Ranking minibinder variants against a bacterial putative acetyltransferase

The target is a putative acetyltransferase from bacteria, and the sequence used here may cover one domain of it: MSTQQDVPGDAQRPEPEIHDEPGLRLVDNTTSGRVELWLDQTFIGFEGVEKHPDGTLELQHTIIDERHGRQGYARTLVTLLLEACQAAGVLVRPTCTYVQDYLERFPQYRSAVAD

The starting design is a 70-residue minibinder: HIYTKEERILYKISKGIVEGILDRAEYLLFFSKEENVTKEEIEELKKIAEIAKFLMKEFEEIEKEIKRQQ

Predicted structure:
């Protein structure tokens, strides 16, 4: 089991409950294979990523610092990442089970998926 | 090839195991100082992570085919 927990039973309509603190931000470190989640100067976690030649972004593993685990940060990271990809017109290829399960629970983000 | 019910179950188990390996290897690599991972262990973890990433890509293709067949 990865770092996520299943929460709601109705996957059709729920909005993901995510952190919204003002200092929360994504840091693009794709050249090192990561998109990172930070709260102010505190590193929280990252999504392992790989950019493919066709312009799609593979989402490979969702890693949260265990000291911040089980506090909704994995869900927050994936939500912010998918929103950023949608805004940029970048399609994703989720090979990570966490993201695959996330997309079943929150189908409003499925349009971000390549294929 | 048509995937049987038994093969779909084995696929799910195998994917879960490989993903657990990938996630743990990447965690130990990133937090290597905090986890007291030695230089020798880092080199082996990199190899493990690369193999696991390759397998996860292969599992995605298998999953697409399983879904196509249903």
């Amino acid at each position: 089991m990865s770092t996520q927990q299943d929460v709601p039973g109705d996957a059709q309509r729920p909005e993901p409950e995510i952190h919204d603190e003002p200092g929360l931000r994504l840091v693009d470190n794709t050249t090192s294979g990561r998109v990172e989640l930070w709260l102010d100067q505190t590193f929280i976690g990252f999504e392992g990523v790989e950019k493919h030649p066709d312009g799609t972004l593979e989402l490979q593993h969702t890693i949260i610092d265990e000291r911040h685990g089980r506090q909704g940060y994995a869900r927050t990271l994936v939500t912010l990442l998918l929103e950023a990809c949608q805004a940029a017109g970048v399609l994703v290829r989720p090979t990570c089970t966490y993201v695959q399960d996330y997309l079943e629970r929150f189908p409003q983000y499925r349009s971000a998926v390549a294929d | 090839h048509i995937y049987t019910k038994e093969e779909r179950i084995l696929y799910k188990i195998s994917k879960g195991i490989v993903e657990g390996i990938l996630d743990r290897a990447e965690y130990l690599l990133f937090f290597s100082k905090e986890e007291n991972v030695t230089k020798e262990e880092i080199e082996e973890l990199k190899k493990i992570a690369e193999i696991a990433k390759f397998l996860m890509k292969e599992f995605e293709e298998i999953e697409k085919e399983i879904k196509r067949q249903q």

The site on the target includes strand residues R34, F43, F46, H61, I63, R93 and P94, loop residues D65, E66 and T95, and helical T97 and Q100. All structures and outcomes here are model predictions, so experiments might show something different.

Each round makes substitutions in the binder and compares the result with the parent, the best design so far. Residues belong to the binder unless marked as the target's.

Q: What does E50K, a charge reversal in the second helix, do?

A: It ranks about the same, so the parent stays. Neither side chain keeps a contact with the target.

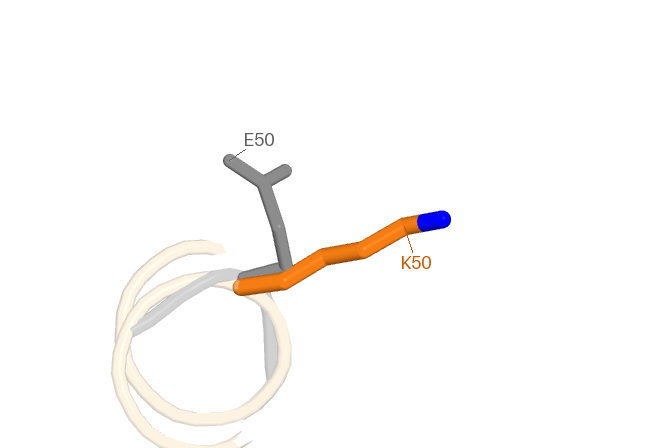
E50K, with the old side chain gray and the new one orange; target residues, blue in these close-ups, are too distant to appear. The close-ups each come from a single predicted structure, whose polar contacts are dashed; the text counts only contacts that most of the models share.

Q: How does D23G+R24K, in the first helix, fare?

A: It ranks worse and is dropped. In the parent, D23 rests against target I63 and R24 forms a salt bridge with target E66. The variant cannot be placed reliably. Glycine may loosen the helix, or lysine may replace arginine poorly, but the pair does not separate these effects.

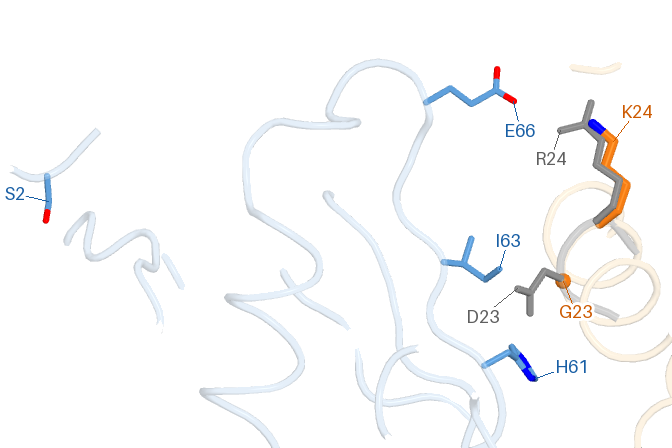
D23G+R24K with target S2, H61, I63 and E66.

Q: What about F31N, in the loop after the first helix?

A: It is predicted to impair binding and is not kept. F31 lies against target F43 and D65, whereas the variant's binding arrangement is uncertain. A small polar amide probably cannot replace the contact between aromatic rings.

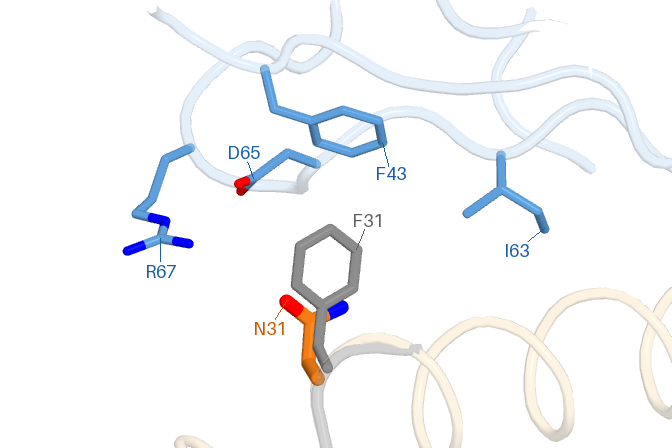
F31N laid onto the parent's pose, with target F43, I63, D65 and R67.

Q: What follows from E60Y, in the second helix?

A: Predicted affinity increases greatly, and this becomes the parent. Glutamate touches only target T95, while tyrosine spreads across target R93, P94 and T95. Its broad ring probably suits the proline and the carbon-rich parts of its neighbors. Elsewhere, K64 gains a hydrogen bond to the backbone of target D115, and Y27 loses contact with target D65.

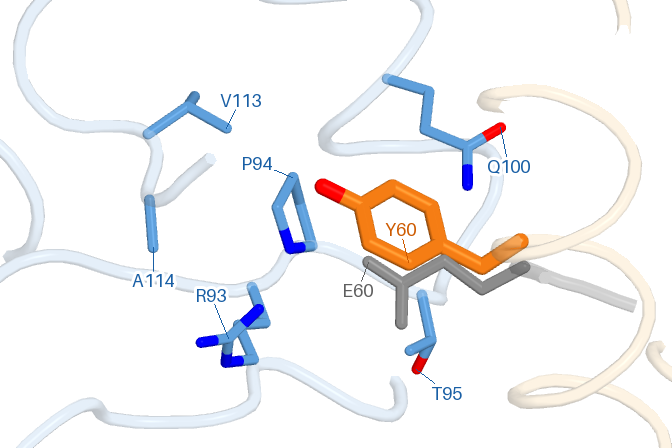
E60Y with target R93, P94, T95, Q100, V113 and A114.

Q: How does K15L+M56S, one substitution in each helix, compare?

A: It ranks far worse, and the parent stands. Position 15 trades a hydrogen bond to target Q100 for packing against target T97. M56 grazes target T95 and T97, and serine only the former. Y27 gains a hydrogen bond to target E66. The cost could come from the lost lysine bond, the lost methionine bulk or both.

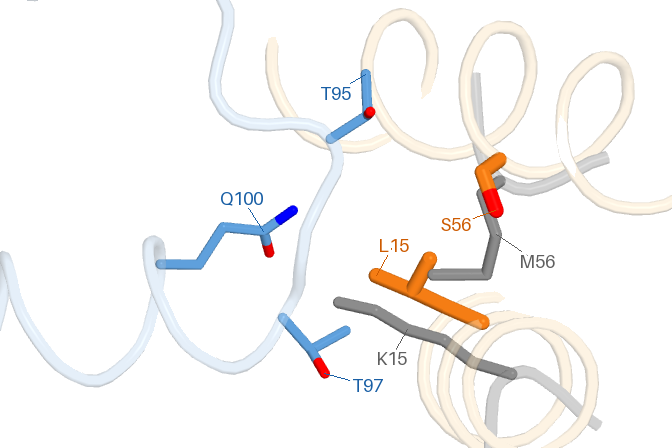
K15L+M56S with target T95, T97 and Q100.

Q: What happens with E19F+F30N, in the first helix?

A: Predicted affinity decreases sharply, so neither is kept. In the parent, E19 touches target C96 and hydrogen-bonds to the side chain and backbone of target T97, while F30 nestles against target R34, F43 and F46. The variant has no dependable placement. Losing either the polar bonds or the aromatic packing could explain the result.

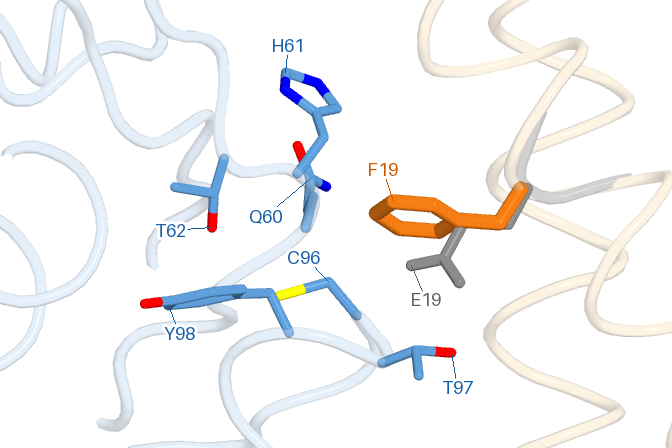
E19F laid onto the parent's pose, with target Q60, H61, T62, C96, T97 and Y98.

Q: Where does Y60S rank?

A: It ranks far worse, and tyrosine stays. The ring's packing across target R93, P94 and T95 gives way to glancing contacts with target P94, T95 and Q100, suggesting that serine is too small. K64 also loses its bond to target D115, although K67 gains a salt bridge with target E104.

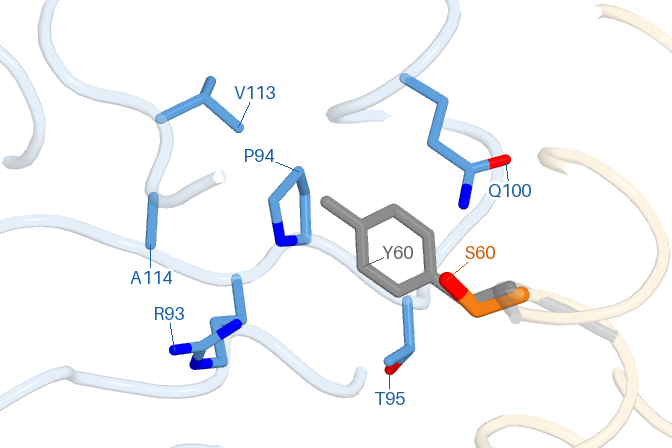
Y60S with target R93, P94, T95, Q100, V113 and A114.

Q: What does F30G+F31K do where the first helix ends?

A: The pair is predicted to impair binding severely and is discarded. Glycine gives up the contacts with target R34, F43 and F46. Lysine replaces packing against target F43 and D65 with a salt bridge to that aspartate, but sits near the positive target R67. Contacts of E19, R24 and Y27 with target C96, E66 and I63, respectively, also disappear, while K67 pairs with target E104. The new salt bridges apparently cannot make up for the lost rings.

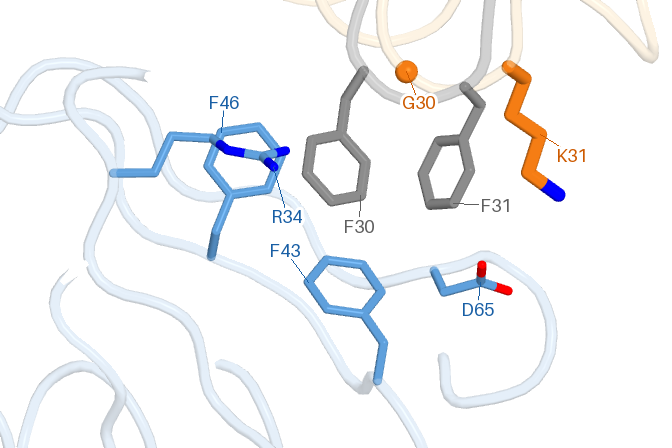
F30G+F31K with target R34, F43, F46 and D65.

Q: How does the loop substitution E35H fare?

A: It ranks better and joins E60Y in the parent. Neither residue holds a lasting contact with the target, so contacts do not explain the gain. E35 lies near target E66 in the starting design, which makes reduced charge repulsion a tentative possibility.

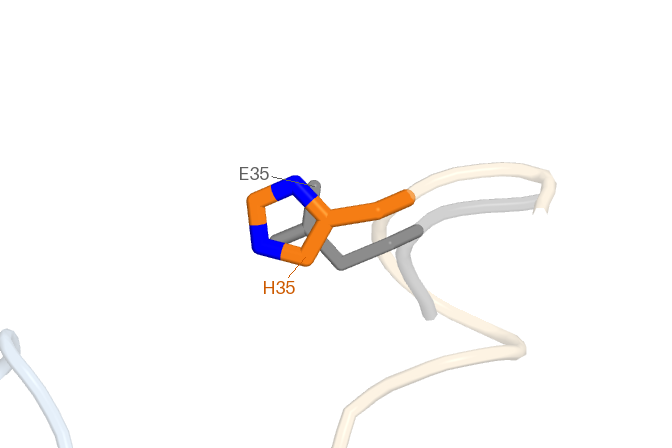
E35H, with no target residue near enough to draw.

Q: What about Y3F+S32G, both in loops?

A: The ranking is essentially unchanged, and the parent stays. Neither position engages the target steadily, before or after. Shifts elsewhere may cancel out: D23, Y27 and E34 gain contacts with target I63, E66 and R67, respectively, while K57 loses its hold on target E50 and E58.

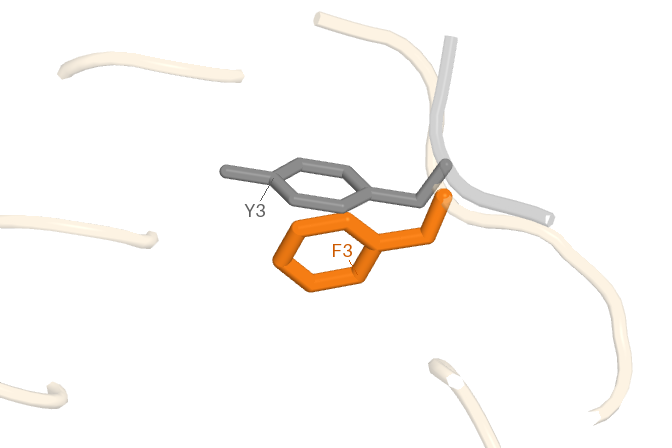
Y3F, with no target residue near enough to draw.

Q: What comes of E19S+E63Q, one substitution in each helix?

A: The pair is predicted to improve binding, and both carry forward. Serine still touches and hydrogen-bonds to target T97, though without glutamate's bond to its backbone. Position 63 only brushes target Q100 in either form. Y27 gains a hydrogen bond to target E66, and K64 loses its bond to target D115. Shedding negative charge may help against this acidic target, but neither substitution can be credited alone.

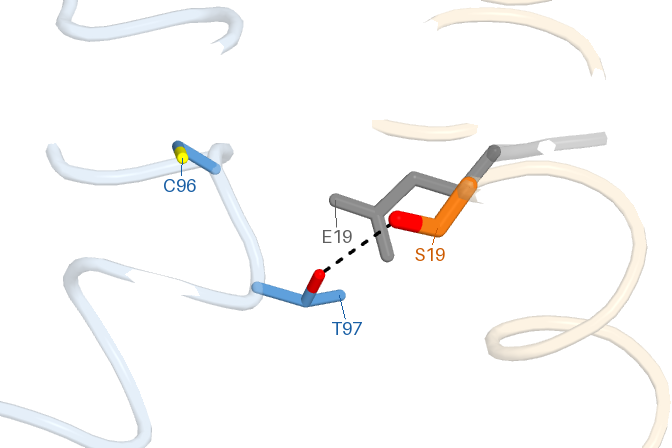
E19S with target C96 and T97.

Q: How does S19N compare?

A: Predicted affinity holds about level, so serine remains. Asparagine keeps serine's contacts with target T97 and restores the backbone hydrogen bond, which suggests that this bond adds little.

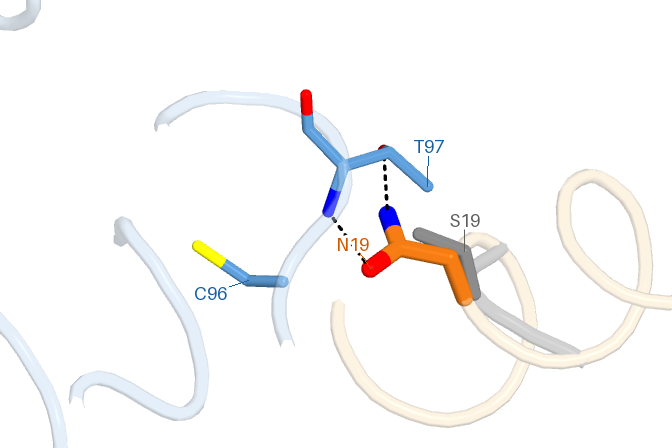
S19N with target C96 and T97.

Q: What happens with F30Y+Y60K?

A: It ranks far worse and is set aside. The parent's rings cover target R34, F43 and F46 at position 30 and target R93, P94 and T95 at position 60, but the variant's position on the target is unclear. Earlier rounds make the loss of Y60 a plausible cause, leaving the effect of F30Y unknown.

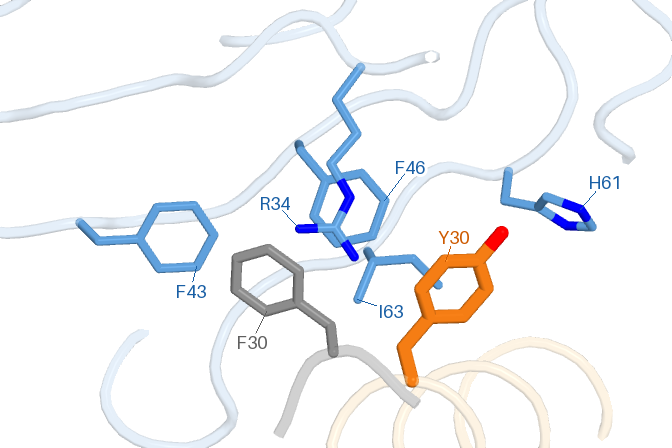
F30Y with target R34, F43, F46, H61 and I63.

Q: What does E26D+F31I, in the first helix and following loop, do?

A: Predicted affinity decreases greatly, and the parent is retained. Aspartate keeps glutamate's contact with target H61 and adds a hydrogen bond. Isoleucine, however, loses the contacts with target F43 and D65, and S19 no longer packs against target T97. Together with F31N, this suggests that position 31 favors a ring, although E26D may share the cost.

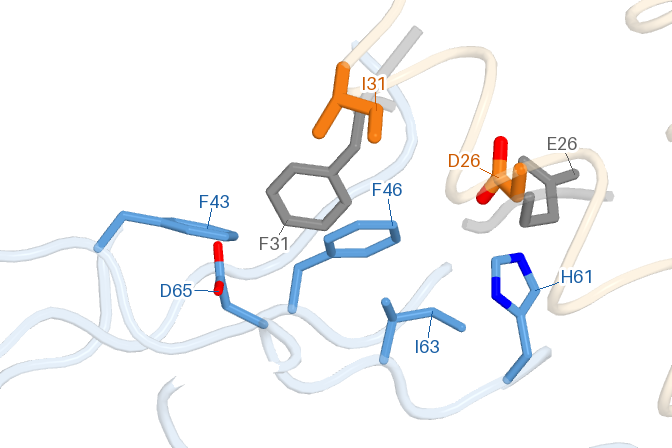
E26D+F31I with target F43, F46, H61, I63 and D65.

Q: Where does Y60M rank?

A: It ranks worse, so tyrosine stays. Methionine reaches the same target residues, R93, P94 and T95, so the contacts alone do not explain the difference. A flat, rigid ring may cover them better than a flexible chain.

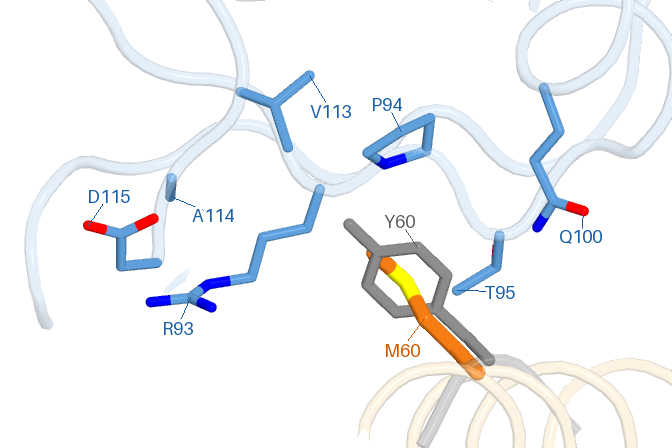
Y60M with target R93, P94, T95, Q100, V113, A114 and D115.

Q: How does D23N+K57R, one substitution in each helix, fare?

A: It ranks about even with the parent and is not adopted. D23 only skims target H61 and I63, while asparagine settles against the latter. Arginine keeps lysine's salt bridge with target E50 and its packing against target E58, and adds a salt bridge there too. The extra contacts bring no clear benefit.

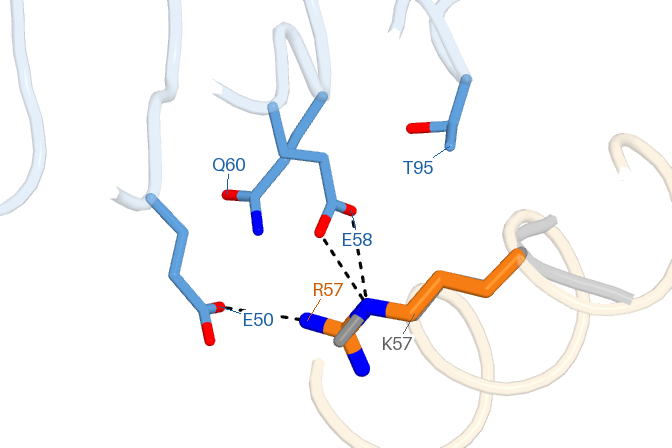
K57R with target E50, E58, Q60 and T95.

The best design overall carries E19S+E35H+E60Y+E63Q, ranks far better than the start and has a confidently predicted interface: HIYTKEERILYKISKGIVSGILDRAEYLLFFSKEHNVTKEEIEELKKIAEIAKFLMKEFYEIQKEIKRQQ

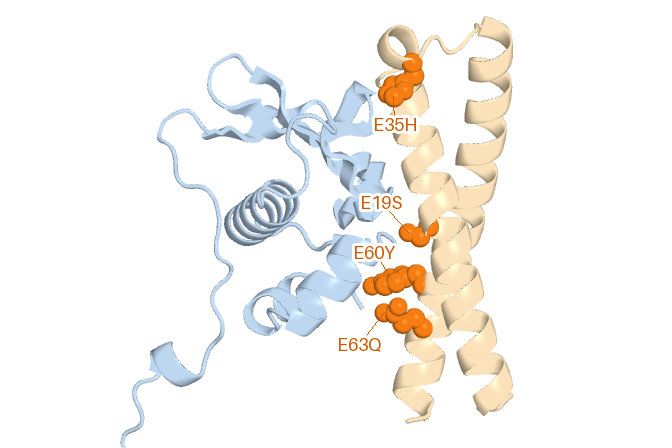
The final complex, with the target pale blue, the binder pale orange and side chains that differ from the start as orange spheres.

Against this target, the predictions favor aromatic side chains on two patches. Tyrosine at position 60 covers target R93, P94 and T95 and outranks methionine, serine and glutamate. Phenylalanines at positions 30 and 31 cover the surface around target F43, although only position 31 is tested alone.

Around these rings, the favored design has K15 bonding to target Q100, L22 and E26 against target H61, R24 and Y27 engaging target E66, and a positive residue at 57 facing target E50 and E58. Position 19 accepts serine or asparagine as a hydrogen-bond partner for target T97. The predictions also favor histidine over glutamate at 35, and replacing the glutamates at 19 and 63 together. They argue against exchanging the interface rings for small, charged or aliphatic side chains, and against assuming that another hydrogen bond or salt bridge will raise predicted affinity.